The starting design was an 83-residue helical minibinder that sat against enoyl-CoA hydratase mainly through its first two helices, with the third helix at the edge of the interface. All structures and binding outcomes described here came from computation, and none was measured.

Target: MSGDSVSEGRSAATRESGSEGRSAATRESGSEGRSAATRESVRVERKGAVTTVILDRPHARNAVDGPTAMALFNAFEEFDRDESASVAVLWGDHGTFCAGADLKAMGTPDSNPLHRPRAGSDVAGPAAPGPMGPSRMVLSKPVIAAVSGFAVAGGLELALWCDLRVAEQDAVFGVYCRRWGVPLIDGGTVRLPRIIGHSRAMDLILTGRAVDADEALAIGLANRVVPTGQARRAAEELAAELAELPQLCLRSDRLSALNQWGNSEAEAMDFEFGSLSRVAAESLAGAARFAEGAGRHGAPA

Starting binder: SVVERTREQAARLVRFLIKAPIDPADSYQAQRDAFAVYIEAGDDPEGAAEEVRRLVAIARRSGDREFARLVRELRSLVEELLS

The predicted pose of the binder on its target:
């Protein structure tokens, strides 16, 4: 009986379908004719079981300030709690995935959160926002980055926080912003080596060089490369495919893979095995409801 | 707009530099400077002009004609931002 792990705090989202964000700002209808200051920096659009979270700060090349970090955090917290949603996509509109933290916000009330991350084994409560917002959250469901244009510095860290990266042919990934000398403090030095290996990660960290889409694919930084203009569509198609798979198994296997870092093999395998108990209990409950004539497929009893 | 064209040219320069056959230390420096122009064009065109001056110097010592051409185009756009 190990119900105190993954399932508790993350699934408690109470958000319903659809916010006004589904169509709040298409590029044609709003962005040029009304200042970016009159629009939300994050839009949320839903199609079936796929939630697309969209950075929409074209004047800042989708850089993330404090309010934007909070909007991203809130959007993914709501996604995680939304029982009708299975997979999210993170995309930057207007040709840039994310240019990093908004350095103009430094020293103002709009500065990004800089709280020290807590080390610990208990993730039951809501995570505190990272400087980029969701980057410290461990969601119960997968997220795909749709990378159009640049994903650099904190923007790279958002992409690394996602489970998969679908990049456009002209996408550029980068670790370092020379102008500020700002260190990676939102998971870049933790996740980049895990994703592309230590030696390749050290090359990118030390040299600060950029990586194009072909190299990103070759080294595992990107999982897919698609024609320019197609990253959002391709990521949403992949998300829809994942949403058609058995979700309990998919989510359990994902969390097992995330959990194993920092544990002994024996501890990680113990956590892995615990998924059978969780899935079996739900299957038995479903069978009991069916046997009692609850009847309708998909209807809760 | 001139800001959008400047950003597009800065991005083009970064993509060129990733594969350019120039000294690696110069390439990495130029990539950072071009990316800084990409960020600064909308909000700090004078900062962008400083980055372009550094790019001009790097391009000259590299001897690479295409690099020099791309930097001259970027310089013209940044000058237009300032005017």
């Amino acid at each position: 009986m190990s119900g105190d792990s993954v399932s508790e705090g993350r699934s408690a989202a109470t958000r319903e379908s659809g916010s006004e964000g589904r169509s709040a700002a298409t590029r044609e209808s709003g962005s040029e004719g009304r200042s970016a200051a009159t629009r939300e920096s994050v839009r949320v659009e839903r199609k079936g079981a796929v939630t697309t979270v969209i950075l929409d700060r074209p004047h800042a090349r989708n850089a993330v300030d404090g309010p934007t970090a909070m909007a991203l955090f809130n959007a993914f917290e709501e996604f995680d709690r939304d029982e009708s949603a299975s997979v999210a996509v993170l995309w930057g509109d207007h040709g840039t995935f994310c240019a990093g933290a908004d350095l103009k916000a430094m020293g103002t009330p709009d500065s990004n959160p800089l709280h020290r991350p807590r080390a610990g084994s208990d993730v039951a409560g809501p995570a505190a926002p990272g400087p980029m917002g969701p980057s410290r959250m461990v969601l119960s469901k997968p997220v795909i980055a749709a990378v159009s244009g640049f994903a650099v510095a904190g923007g790279l860290e958002l992409a690394l926080w996602c489970d998969l990266r679908v990049a456009e042919q002209d996408a550029v990934f980068g670790v370092y912003c020379r102008r500020w000398g700002v260190p990676l403090i939102d998971g870049g030095t933790v996740r980049l080596p895990r994703i592309i290996g230590h030696s390749r990660a050290m090359d990118l960290i030390l040299t600060g060089r950029a990586v194009d889409a072909d190299e990103a694919l070759a080294i595992g930084l990107a999982n897919r490369v698609v024609p320019t203009g197609q990253a959002r569509r391709a990521a949403e198609e992949l998300a829809a495919e994942l949403a058609e798979l058995p979700q309990l198994c998919l989510r359990s296997d994902r969390l097992s893979a995330l959990n194993q870092w920092g544990n002994s093999e024996a501890e990680a395998m113990d956590f892995e095995f615990g998924s059978l108990s969780r899935v079996a209990a739900e299957s038995l409950a479903g069978a009991a409801r069916f046997a009692e004539g609850a009847g309708r497929h998909g209807a809760p009893a | 707009s001139v800001v959008e064209r400047t950003r597009e040219q800065a991005a083009r320069l970064v993509r060129f530099l990733i594969k350019a056959p120039i000294d690696p230390a110069d390439s990495y420096q130029a990539q950072r400077d071009a990316f800084a122009v990409y960020i600064e064009a909308g909000d700090d065109p004078e900062g962008a002009a400083e980055e372009v001056r550094r790019l001009v110097a790097i391009a000259r010592r590299s001897g690479d004609r295409e690099f020099a051409r791309l930097v001259r185009e970027l310089r013209s756009l940044v000058e237009e931002l300032l005017s």

The binder's A11, V14, F35 and Y38 gathered around F150, on a strand of the target. Charged residues ringed this hydrophobic center. Helix 1 formed salt bridges with the target's acidic D170 and D212, while acidic residues farther along the binder met the target's K104, R178 and R179. Each round was compared with the best design so far, called the reference.

## Round 1: R32Q

R32Q, in helix 2, left predicted binding essentially unchanged. The arginine had rested against target Y176 and hydrogen-bonded to the backbone of target T207, whereas glutamine only grazed them. The arginine's contacts apparently added little, and the starting design remained the reference.

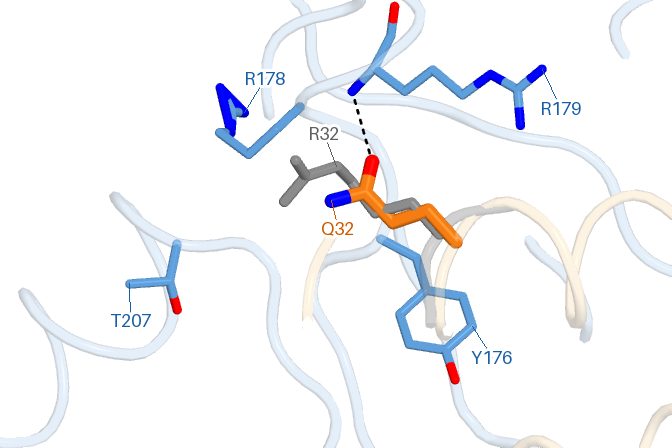
R32Q near target Y176, R178, R179 and T207, with the old side chain gray, the new one orange and target residues blue. These views use one predicted model apiece and draw its polar contacts as dashes; the text follows the consensus of the predictions, so the two can differ.

## Round 2: R15N and Y28N

Together, R15N and Y28N ranked far worse. Binder R15 had held target D170 through a salt bridge and a backbone hydrogen bond, and Y28 had lain against target T207 and R209. Asparagine may be too short for either job, but the binder could not be placed reliably, so its new contacts were unknown.

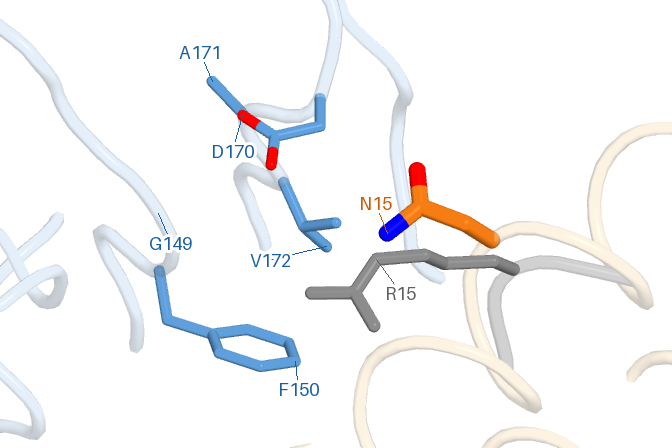
R15N beside target F150, D170 and V172.

## Round 3: Q29R and R32Q

The calculation favored Q29R with R32Q, making this the new reference. The binder shifted, and Q32 now met target Y176 and hydrogen-bonded to the backbone of target R179, while binder D33 gained a salt bridge to R179. Since R32Q alone had been neutral, Q29R seemed to matter, though R29 made no lasting target contact to explain why.

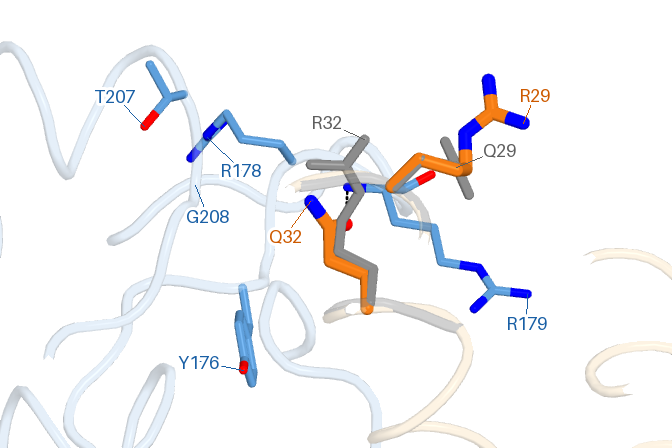
Q29R and R32Q near target Y176, R178 and R179, with the old binder laid onto the new pose.

## Round 4: R7E, F35I and E50D

Predicted binding improved with R7E, F35I and E50D, and all three were carried forward. In helix 1, R7 had put a positive charge beside target R61, and glutamate turned that likely repulsion into a salt bridge. The smaller I35 kept touching target F150 and Y176 but left V152, and in the shifted pose binder I39 reached target A99. D50, in helix 3, made no steady contact. Charge pairing and a better fit were both plausible causes.

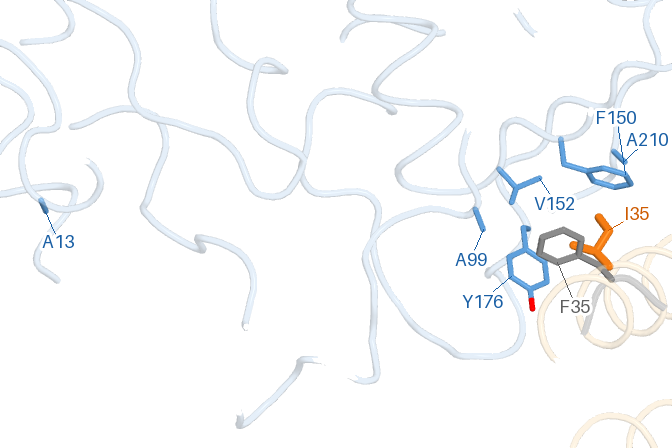
F35I among target A99, F150, V152 and Y176.

## Round 5: I22P and A36F

I22P with A36F ranked about level with the reference and was not kept. In helix 2, position 36 traded alanine's contact with target Y176 for phenylalanine's with W180, and binder E40 gained a salt bridge to target K104. Position 22, in a binder loop, had no stable contact before or after.

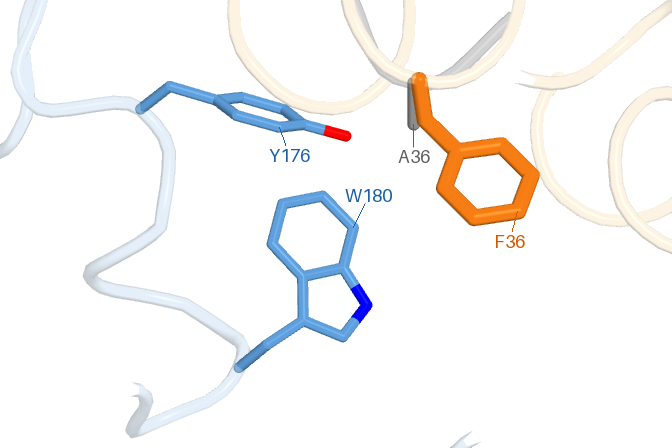
A36F with target Y176 and W180.

## Round 6: A36R

A36R made no real difference to predicted affinity, so the reference stood. Arginine also reached target W180, and the bridge from binder E40 to target K104 appeared again. However, its positive charge lay near target R179, which may have cancelled any gain.

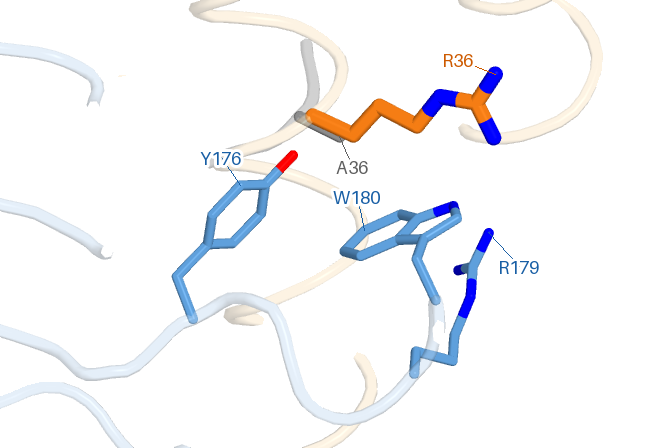
A36R beside target Y176, R179 and W180.

## Round 7: Y28F and D43K

With Y28F and D43K, the design was less likely to bind, by the model. F28 preserved the tyrosine's contacts with target T207 and R209. K43 lost the aspartate's salt bridge to target K104 and hardly engaged the surface. The charge reversal was the likelier cause, although it was not tried alone.

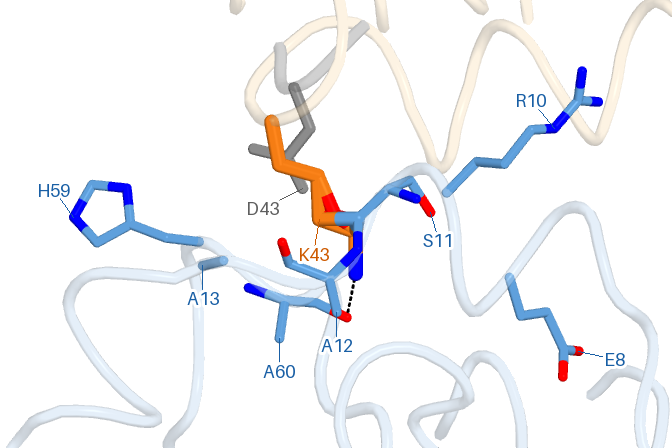
D43K near target H59, A60 and the stretch from R10 to A13.

## Round 8: E7R, I35F and A36F

The combination of E7R, I35F and A36F was strongly disfavored by the calculation. R7 again faced the like charge of target R61. F35 touched more of the target and F36 reached target W180, but binder I39 lost target A99 and Y176. Undoing much of round 4 probably outweighed the added aromatic contacts.

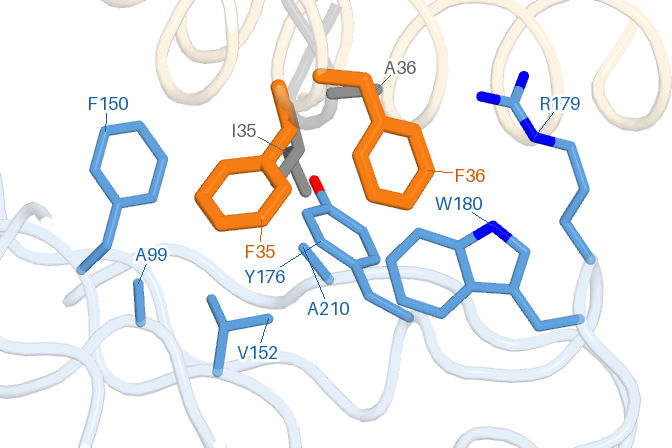
I35F and A36F among target A99, F150, V152, Y176, R179 and W180.

## Round 9: K19R

K19R ranked about the same and was not adopted. At this helix 1 position, lysine and arginine each formed a salt bridge with target D212, suggesting that either positive side chain would serve.

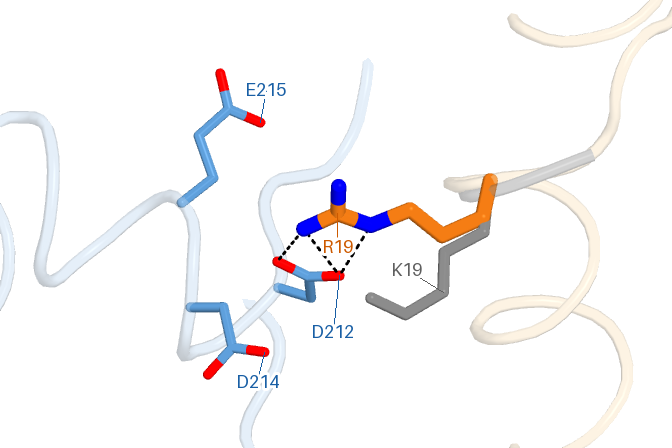
K19R near target D212, D214 and E215.

## Round 10: D26K

Predicted binding was unchanged by D26K, and the reference stayed. Neither side chain at this helix 2 position engaged the target consistently, which probably explains why reversing the charge mattered so little.

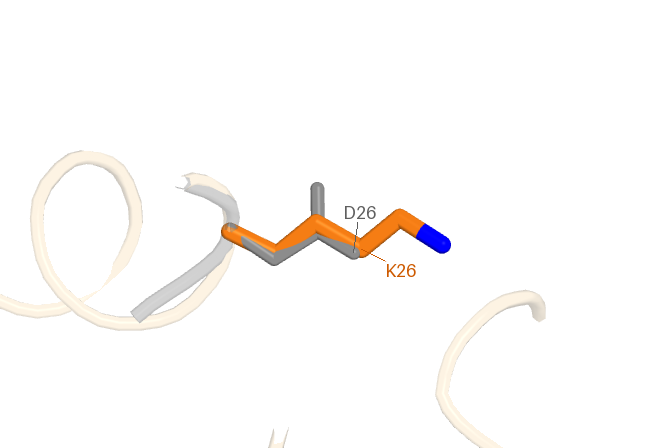
D26K, with no target residue close enough to draw.

## Round 11: R15L and E51Q

R15L plus E51Q left predicted affinity about where it was, and neither was kept. Leucine gave up the salt bridge and hydrogen bond to target D170 but lay against D170 and V172, perhaps compensating through nonpolar contact. In helix 3, Q51 lost the salt bridge to target R179. Neither bridge appeared indispensable.

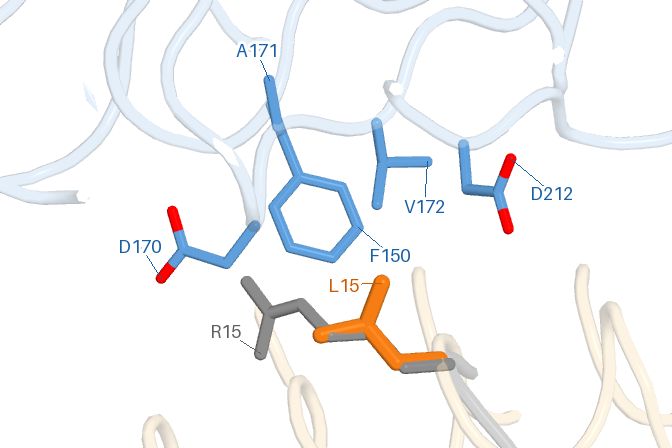
R15L beside target F150, D170, V172 and D212.

## Round 12: V14N

V14N alone sharply reduced predicted binding. Valine had nestled against target F150 and V172, while asparagine touched only F150. Burying an amide on this hydrophobic patch probably cost it hydrogen bonds to water without providing new partners.

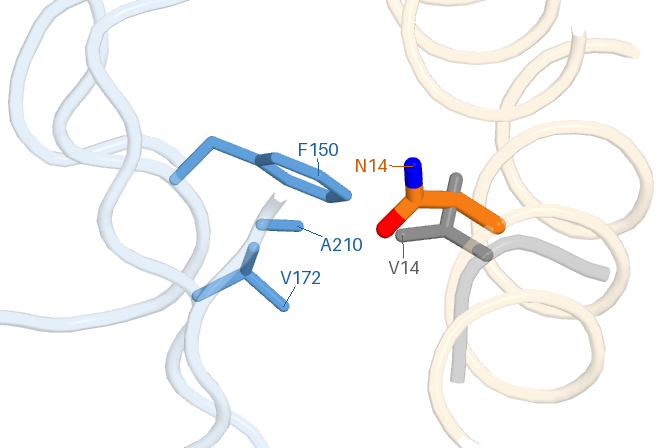
V14N against target F150, V172 and A210.

## Round 13: Q32Y and E51Q

Predicted affinity was much lower with Q32Y and E51Q. Glutamine 32 had hydrogen-bonded to the target backbone at R179 and T207. Tyrosine exchanged the T207 bond for one to C177 and pressed against target Y176, R178 and R179, while Q51 again lost its salt bridge. Because E51Q had been tolerated in round 11, suspicion fell on the tyrosine, though its contacts did not clearly explain the drop.

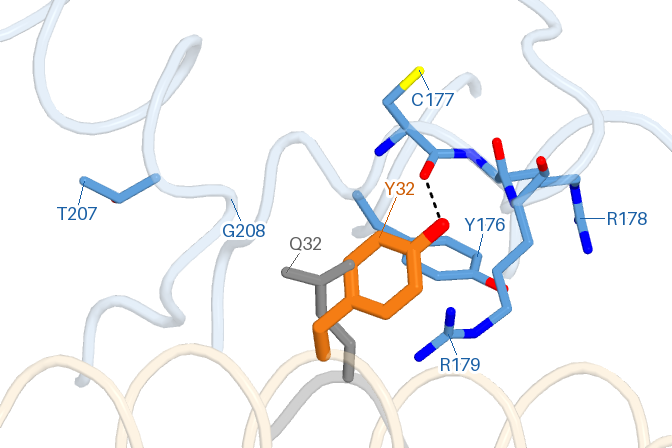
Q32Y among target Y176, C177, R178, R179 and T207.

## Round 14: Q32K and I35F

Q32K with I35F ranked worse. Lysine lost the glutamine's backbone hydrogen bonds and only brushed the target. F35 regained target V152, but binder I39 lost target Y176, as in round 8. Either replacement could have been responsible.

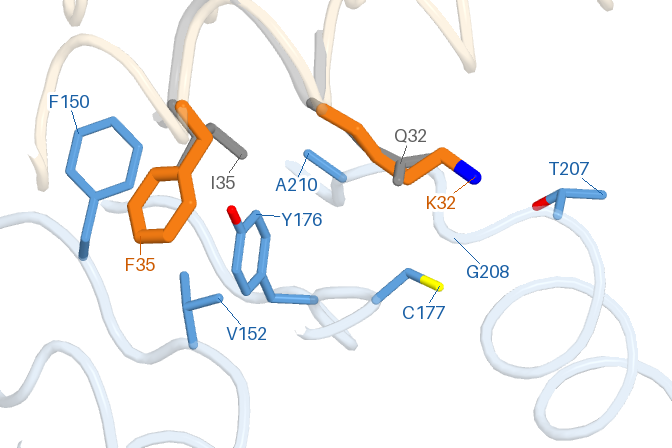
Q32K and I35F near target F150, V152, Y176, C177 and T207.

## Round 15: A36F

On its own, A36F improved predicted binding and gave the new reference. The ring reached target W180 in place of alanine's contact with Y176, and binder E40 paired with target K104. Phenylalanine plausibly suited the tryptophan by offering a broad surface without arginine's charge. In hindsight, I22P may have masked this benefit in round 5.

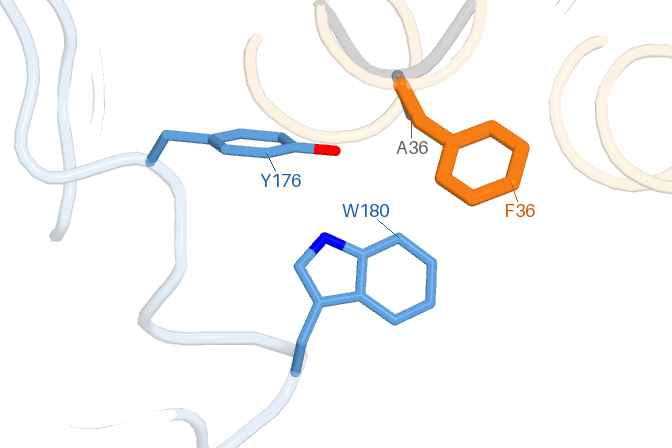
A36F next to target Y176 and W180.

## Round 16: Q32Y and D43Q

By the model, Q32Y and D43Q made the design far less likely to bind. Tyrosine hydrogen-bonded along the target backbone from C177 to R179, but the bond to T207 vanished and binder F36 lost target W180. Q43 still touched target K104, without the salt bridge. The bulky tyrosine may have disturbed its neighbors, though the lost charge could also have contributed.

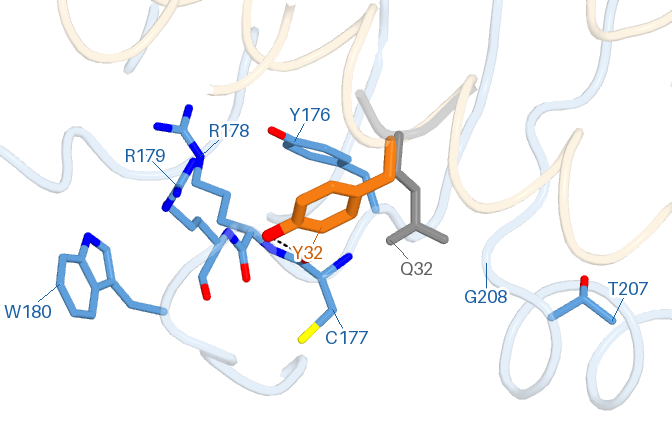
Q32Y beside target Y176 through W180, and T207.

## Round 17: E7R, Q32R and I35Y

E7R, Q32R and I35Y together ranked far worse. R7 restored the like-charge pairing with target R61, and R32 touched target C177 without glutamine's hydrogen bonds. Y35 spread over target F150, V152 and Y176, while the pose shifted and binder I39 lost target A99 and Y176. The loss could not be assigned to any one replacement.

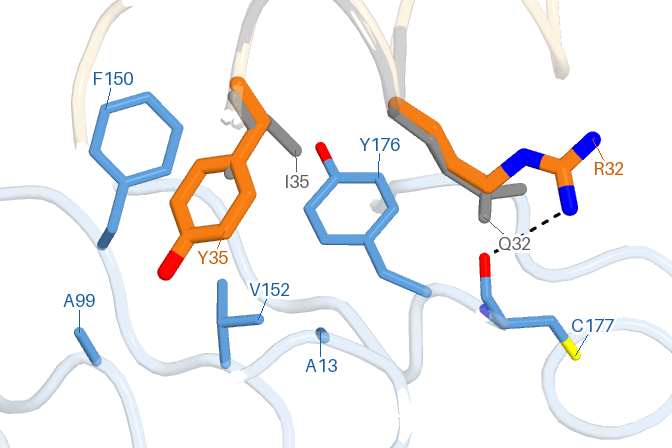
Q32R and I35Y near target F150, V152, Y176 and C177, with the old binder laid onto the new pose.

## The final design

The best design came from round 15. It carried R7E, Q29R, R32Q, F35I, A36F and E50D, ranked far better than the start, and had a confidently predicted interface.

Final binder: SVVERTEEQAARLVRFLIKAPIDPADSYRAQQDAIFVYIEAGDDPEGAADEVRRLVAIARRSGDREFARLVRELRSLVEELLS

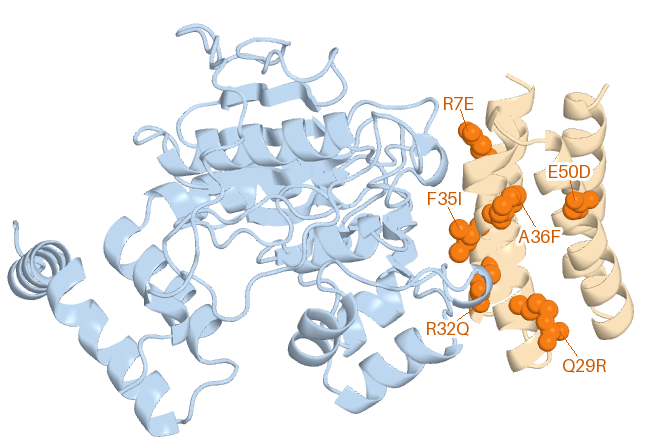
The final complex, with the target pale blue, the binder pale orange and side chains that differ from the start as orange spheres.

## What this target wants

The predictions favored a hydrophobic center, with binder A11, V14 and Y38 on target F150, I35 and I39 on target Y176, and F36 on target W180. Single replacements gave the clearest evidence: valine far outranked polar asparagine at 14, and phenylalanine outranked alanine at 36, where arginine brought no gain.

Around that center, the favored designs had acidic residues at binder positions 7 and 43, facing target R61 and K104, and a glutamine at 32 bonding to the target backbone, accompanied by binder R29. These preferences came from combined replacements and are less certain. Binder position 19 accepted lysine or arginine, and 15 appeared to tolerate leucine.

The predictions argue against a polar residue at binder position 14 and, more tentatively, against positive charge at 7 or 43, tyrosine at 32 and aromatic rings at 35. At those last two positions, larger side chains touched more of the target, yet the designs carrying them ranked worse.